# Tuning a minibinder against a glutathione peroxidase

The target is glutathione peroxidase from Bacillales.

Target sequence: MKHTFYDLSAQDADGDHFQMNELEGKVVLIVNTASECGFNSQLNELEKLYKKYNDIGLEILAFPSNNFMNQEPCSATEARDAYSSQHGVSYKVMEKTDVKGEHIHPLFKYLTEGKSGLITNSIKWNFTKFLVTREGKVVKRYPPQKSPLDIEEDVKKYLAG

Starting binder: NLIDEIISALEAMKRFLFDILLMLQEEQRERGGDSEEVDREAEIVLEMLDILQEMYDYYKAQQ

Folding the sequences together gives this model.
């Protein structure tokens, strides 16, 4: 069965093309991030999940975004370097991306259509998270204040299935 | 000018609301991570931030 998620693409931090179908068979956690946000400790928490579960099929895609209070002002490569040096990040950092508004990236348009929380479809702040199954089905959205470590049980569930 | 003042006020309000969201995140951690009351409060704050972001985007486009 073909899933629309796998038809999408984005660029990584270096500007190289990344097709989502490269992630077939993986559980994927997609997060809009910002280096200067007060939630930036979540970058470390995501790394803890990545180290623990990457070998059995977890991938994490961090999309730096400047849409909320200009908290990600630098280039994607500068963001990746800061995430690595300041937060120990080793998971994939993608291109700097618009996650709302007129110029919303097609991936985030897909993620926010019909999969929103009870109040709105749009991403409301930095560190909104989306969980995608090994078959490419988007199954969960987590609000900014939800700690990555608190979604560990969901990650384990979908890795098993 | 007035637009700059409005943008500055919106930035201050958004920062204030984000500080509330941080306090709610900490309260949820202290309660074990599943308080429905804290979740409802956080949803209200996020909706307020969303409204303020729309206003901010509107006025930034006027610069």
């Amino acid at each position: 069965m073909k899933h629309t998620f796998y038809d999408l693409s984005a660029q990584d931090a270096d500007g190289d093309h990344f097709q989502m179908n490269e992630l077939e068979g993986k559980v994927v956690l997609i997060v809009n991030t910002a280096s200067e946000c007060g939630f930036n400790s979540q970058l470390n928490e995501l790394e803890k999940l990545y180290k623990k579960y990457n070998d059995i099929g977890l991938e994490i895609l961090a999309f730096p975004s400047n849409n909320f209070m200009n908290q990600e002002p630098c280039s994607a490569t500068e963001a990746r370097d800061a995430y690595s040096s300041q937060h120990g990040v080793s998971y994939k950092v993608m291109e700097k991306t618009d996650v709302k508004g007129e110029h919303i990236h097609p991936l985030f348009k897909y993620l926010t259509e019909g999969k929103s929380g009870l109040i709105t479809n749009s991403i409301k702040w930095n560190f909104t998270k989306f969980l995608v199954t090994r078959e490419g089905k988007v199954v969960k959205r987590y609000p900014p204040q939800k700690s990555p470590l608190d979604i560990e049980e969901d990650v384990k569930k979908y890795l098993a299935g | 000018n007035l637009i700059d003042e409005i943008i500055s006020a919106l930035e201050a309000m958004k920062r204030f609301l984000f500080d509330i969201l941080l306090m709610l995140q900490e309260e949820q951690r202290e309660r074990g991570g599943d308080s429905e009351e804290v979740d409802r409060e956080a949803e209200i704050v996020l909706e307020m931030l969303d409204i303020l972001q729309e206003m901010y985007d509107y006025y930034k486009a006027q610069q």

All structures and binding outcomes here are computed predictions that only experiments could confirm.

## 1. What does Q53->R do in the binder's second helix?

The modelled interface improves, and this design becomes the parent sequence. The starting binder has no reliably predicted placement, whereas R53 now rests against the target's F68. Arginine's long side chain may supply useful packing, although its positive charge sits close to that of the target's K100.

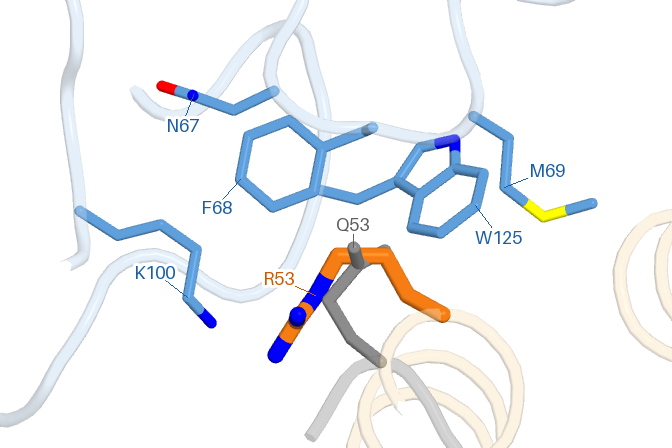
Q53->R, with the old side chain in gray, the new one in orange, and target residues including F68 and K100 in blue. The close-ups each come from a single predicted structure, whose polar contacts are dashed; a bond that most other predictions lack is treated as absent in the text.

## 2. How does F18->I + R29->Y fare in the first helix?

The calculation strongly disfavors the pair, so the parent sequence stays. Beforehand, F18 lies against the target's C37, G38 and F39, and R29 forms a salt bridge with its D150. Afterwards, the binder cannot be placed with confidence. Losing the aromatic packing, the charge pair or both could be responsible.

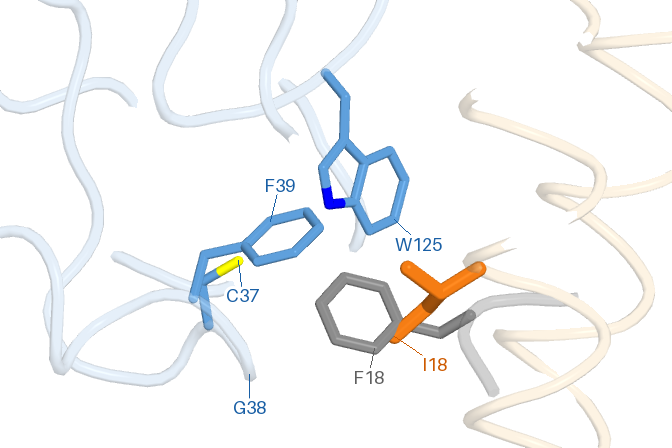
F18->I beside target residues C37, G38, F39 and W125.

## 3. What happens with F18->E?

By the model, the design is far more likely to bind, and the mutation is kept. Where phenylalanine offers only packing, glutamate hydrogen-bonds to the target's G38 backbone, Q71 and W125, while also leaning on W125. This site appears to reward a side chain that accepts hydrogen bonds, despite its hydrophobic neighbors. The binder's K14 also gains a hydrogen bond to the target's Q71.

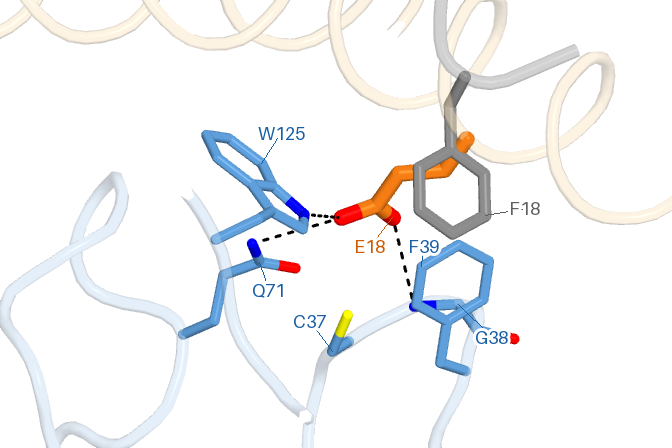
F18->E among target residues G38, Q71 and W125.

## 4. What comes of K14->M + L22->V?

These first-helix mutations are favored by the calculation, and both carry forward. M14 gives up lysine's hydrogen bond to the target's Q71 but stays against its M69 and W125, plausible partners for a flexible, nonpolar side chain. V22 keeps leucine's contact with target F39 and adds G38. Nearby, the binder's Q25 switches its hydrogen bond from the target's Q145 backbone to Q42. Neither mutation can be credited alone.

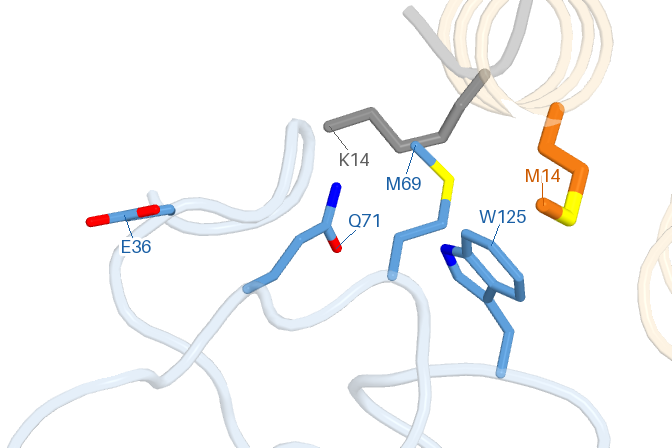
K14->M near target residues M69, Q71 and W125.

## 5. Where does R53->N lead?

The modelled interface improves, and N53 joins the parent sequence. Asparagine still touches the target's F68 and adds hydrogen bonds to the backbone of its N67 and M69. It also removes the positive charge beside target K100, so a short, neutral amide probably suits this loop better. Farther away, the binder's G33 and D34 engage target K146, and its D39 bonds to target Q145.

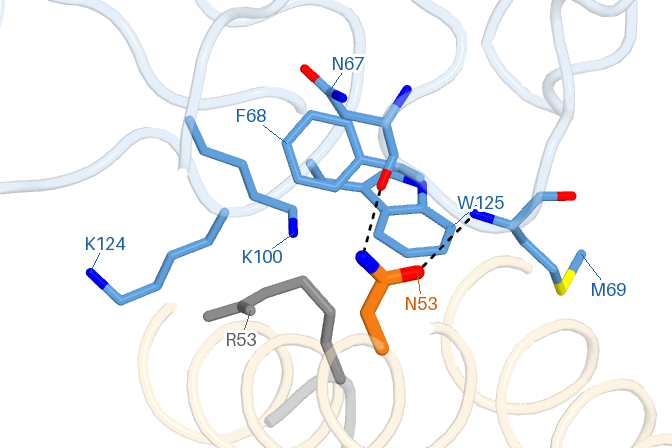
R53->N with target residues N67, F68, M69 and K100.

## 6. How does the model respond to D39->M?

It rates the design less likely to bind, and the mutation is dropped. D39, in the second helix, hydrogen-bonds to the target's Q145, while methionine finds no lasting partner. The missing polar link is the likely cost.

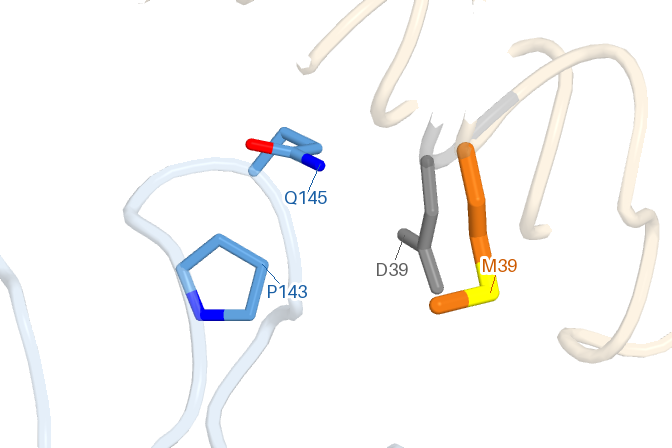
D39->M near target residues P143 and Q145.

## 7. What about M14->F + L49->G, one in each helix?

The modelled interface deteriorates, and neither is retained. F14 meets the same target residues as methionine, M69 and W125. L49 also lies against that tryptophan, which glycine hardly reaches. Removing the leucine may loosen the packing, and glycine tends to destabilize helices, but the rigid ring at binder position 14 could contribute too.

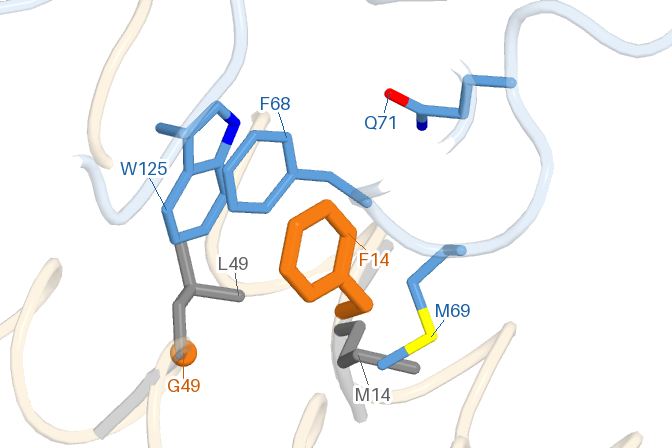
M14->F + L49->G around target residues M69 and W125.

## 8. What is the effect of E47->D?

The calculation sees little difference, so E47 stays. Both acids form a salt bridge from the second helix to the target's K124, although the shorter aspartate loses glutamate's packing against it. That extra contact seems dispensable.

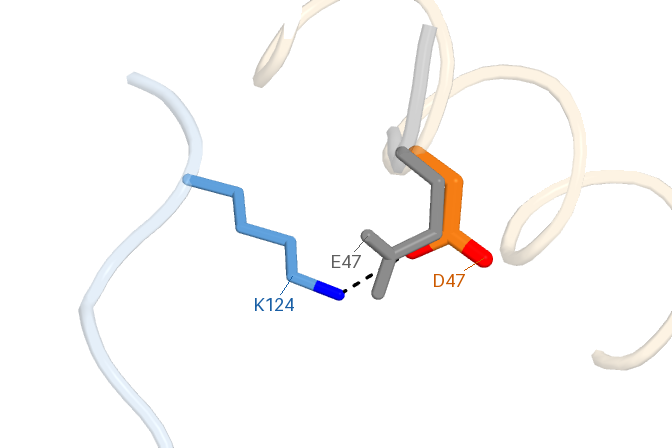
E47->D next to target residue K124.

## 9. How does E11->L play out?

This first-helix mutation is disfavored by the calculation and set aside. Glutamate and leucine both touch the target's M69, so the more hydrophobic side chain gains no new partner. The binder's Y56 loses its own contact with M69, which may matter, but the contacts at position 11 do not explain the result.

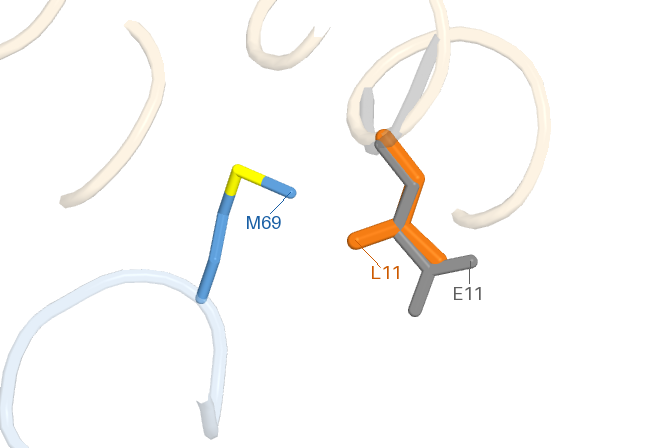
E11->L beside target residue M69.

## 10. What follows from M14->H + D50->F?

By the model, binding becomes less likely, and the parent sequence stands. H14 keeps the target's M69 and W125 as neighbors and adds a hydrogen bond to Q71. In the second helix, F50 rests against target K124 as aspartate does. The cost may lie elsewhere, since the binder's loop residues G33 and D34 lose their hold on target K146.

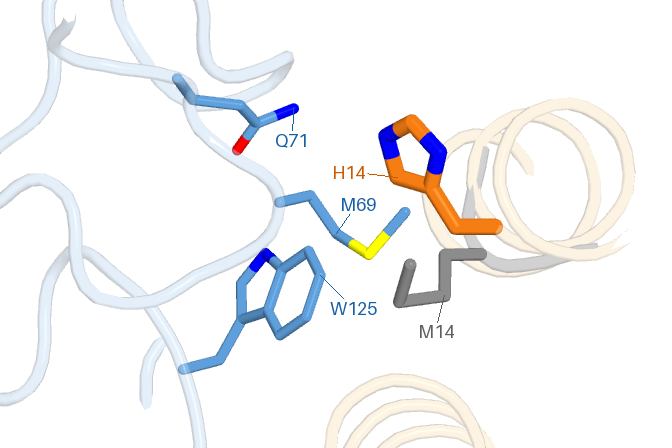
M14->H with target residues M69, Q71 and W125.

## 11. How does E11->K + D57->N compare?

The modelled interface is about as good as before, and the pair is not adopted. K11 only grazes the target's M69. In the second helix, N57 loses aspartate's salt bridge to target K100 and makes scant contact with target N67. The binder's D50 pairs with K100 instead, which may offset the loss.

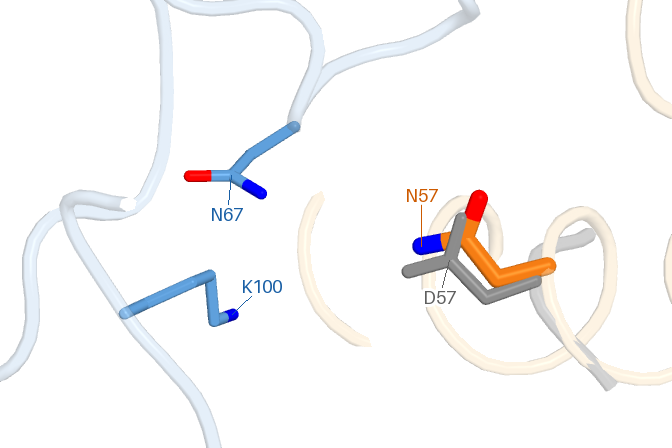
D57->N near target residues N67 and K100.

## 12. What does the calculation make of R15->W + D50->N?

It disfavors the pair, and both are discarded. Each new residue keeps its predecessor's target partner, M69 for W15 in the first helix and K124 for N50. However, the binder's M14 slips off target W125, and its G33 loses a backbone hydrogen bond to target K146. The bulky tryptophan might disturb its neighbors, though its effect cannot be separated from that of N50.

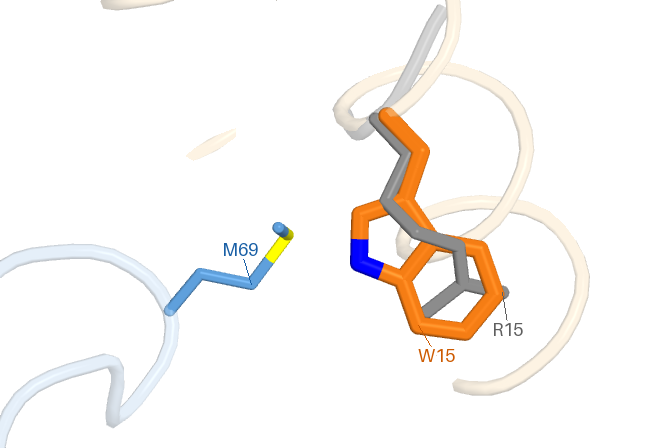
R15->W beside target residue M69.

## 13. What results from Q25->A + D39->M?

The modelled interface deteriorates, leaving the parent sequence unchanged. From the first helix, Q25 touches the target's F39, Q145 and S147 and hydrogen-bonds to Q42, whereas little alanine reaches only Q145. M39 again lacks a stable partner. Because D39->M is already disfavored alone, this round does not establish what Q25->A costs.

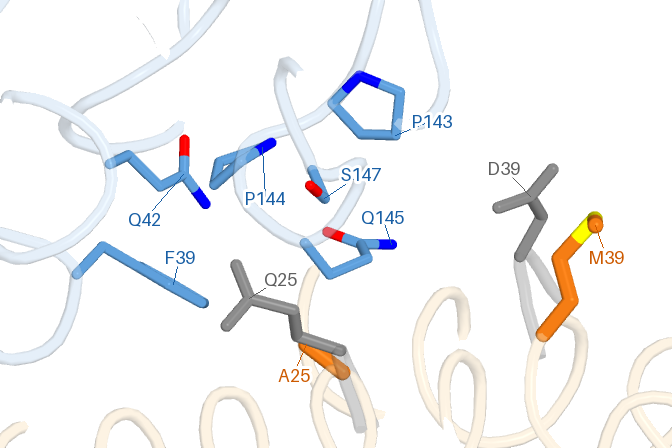
Q25->A + D39->M among target residues F39, Q42, Q145 and S147.

## 14. How does M14->V + D50->E turn out?

The design is less likely to bind, by the model, and is not kept. V14 still meets the target's M69 and W125, and E50 adds a salt bridge to its K124. Yet the binder's E18 loses its contact with target C37 and its hydrogen bond to Q71. Disturbing that site may outweigh the new charge pair, though either mutation could be the cause.

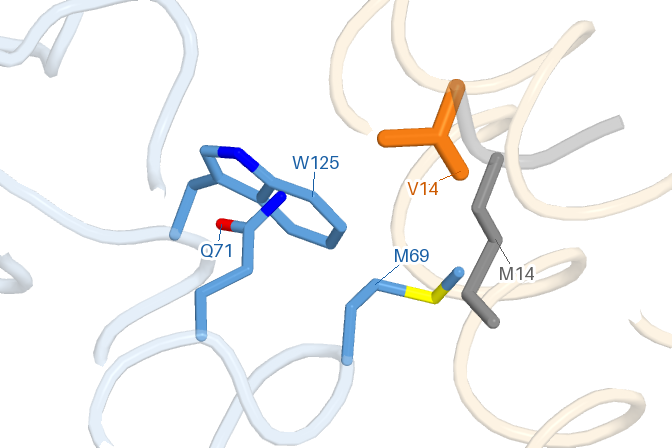
M14->V near target residues M69, Q71 and W125.

## 15. What does E18->D bring?

The modelled interface deteriorates sharply, so E18 remains. Aspartate carries the same charge and still hydrogen-bonds to the target's G38 backbone and W125, but the bond to Q71 and the contact with C37 disappear. Being one methylene shorter, it probably cannot span the whole site.

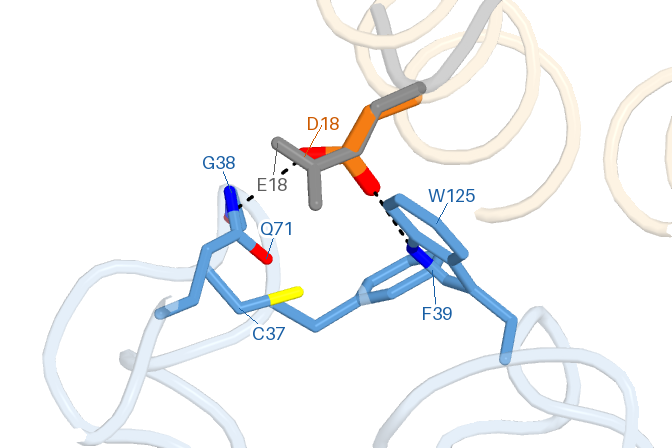
E18->D with target residues C37, G38, Q71 and W125.

## 16. How does E18->L fare?

Leucine is strongly disfavored by the calculation, and glutamate stays again. L18 nestles against the target's F39 and W125 but makes none of glutamate's hydrogen bonds, and the binder's polar links to target Q145 and K146 also break. Together with phenylalanine and aspartate, this suggests that the site needs both hydrogen bonding and reach.

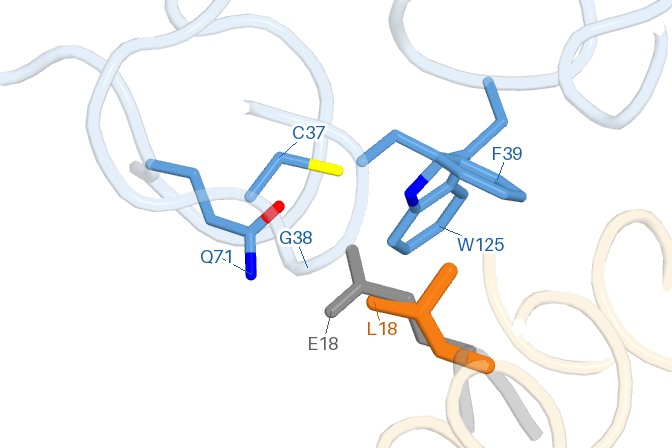
E18->L among target residues G38, F39, Q71 and W125.

## 17. What happens with Q28->L + D57->N?

By the model, the design is more likely to bind, and both mutations are kept. Q28, in the first helix, only brushes the target's Q145 and K146, while leucine settles against them, presumably along their nonpolar stretches. N57 trades aspartate's salt bridge with target K100 for a hydrogen bond to the target's N67 backbone, and the binder's D50 takes over K100. The neutral outcome of round 11, which also includes D57->N, hints that leucine helps, but neither mutation is tested alone.

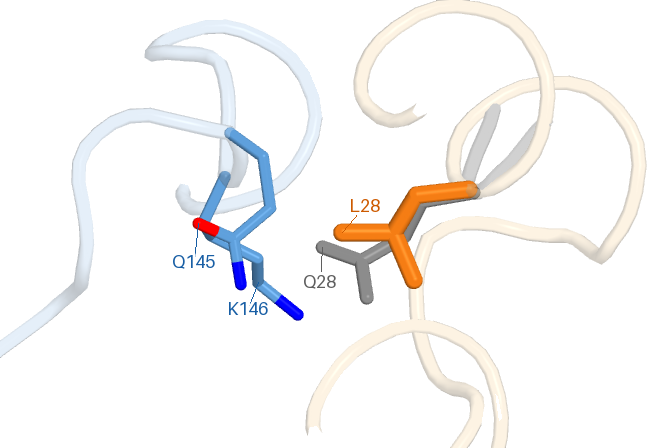
Q28->L beside target residues Q145 and K146.

## What does this target want from a binder?

The best design carries K14->M + F18->E + L22->V + Q28->L + Q53->N + D57->N. It has a confidently predicted interface and, by the model, is far more likely to bind than the start.

Final binder: NLIDEIISALEAMMRFLEDILVMLQEELRERGGDSEEVDREAEIVLEMLDILNEMYNYYKAQQ

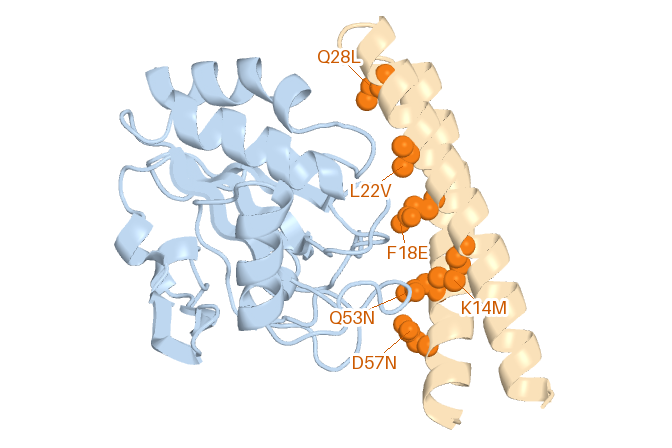
The final complex, with the target in pale blue, the binder in pale orange and side chains that differ from the start as orange spheres.

Above all, the predictions favor glutamate at binder position 18, long enough to hydrogen-bond with the target's G38 backbone, Q71 and W125 together. Nonpolar binder residues surround it, with M14 and L49 against target W125, and L21 and V22 against target F39, although none is tested in isolation.

At binder position 53, the model prefers asparagine bonding to the backbone of the target's N67 to M69 loop, which the binder's N57 also reaches. On the other flank, it favors aspartate at position 39 facing target Q145, with the binder's polar Q25 and nonpolar L28 alongside. Charges in the best design are complementary: binder D34 meets target K146, E43 and E47 meet K124, D50 meets K100, and R29 meets E45 and D150.

The predictions argue most strongly against a shorter acid or a hydrophobic residue at binder position 18. They also disfavor methionine at 39, leucine at 11 and, relative to asparagine, arginine at 53. Changes that remove the binder's R29, Q25 or L49 deserve caution, though each is disfavored only as part of a pair.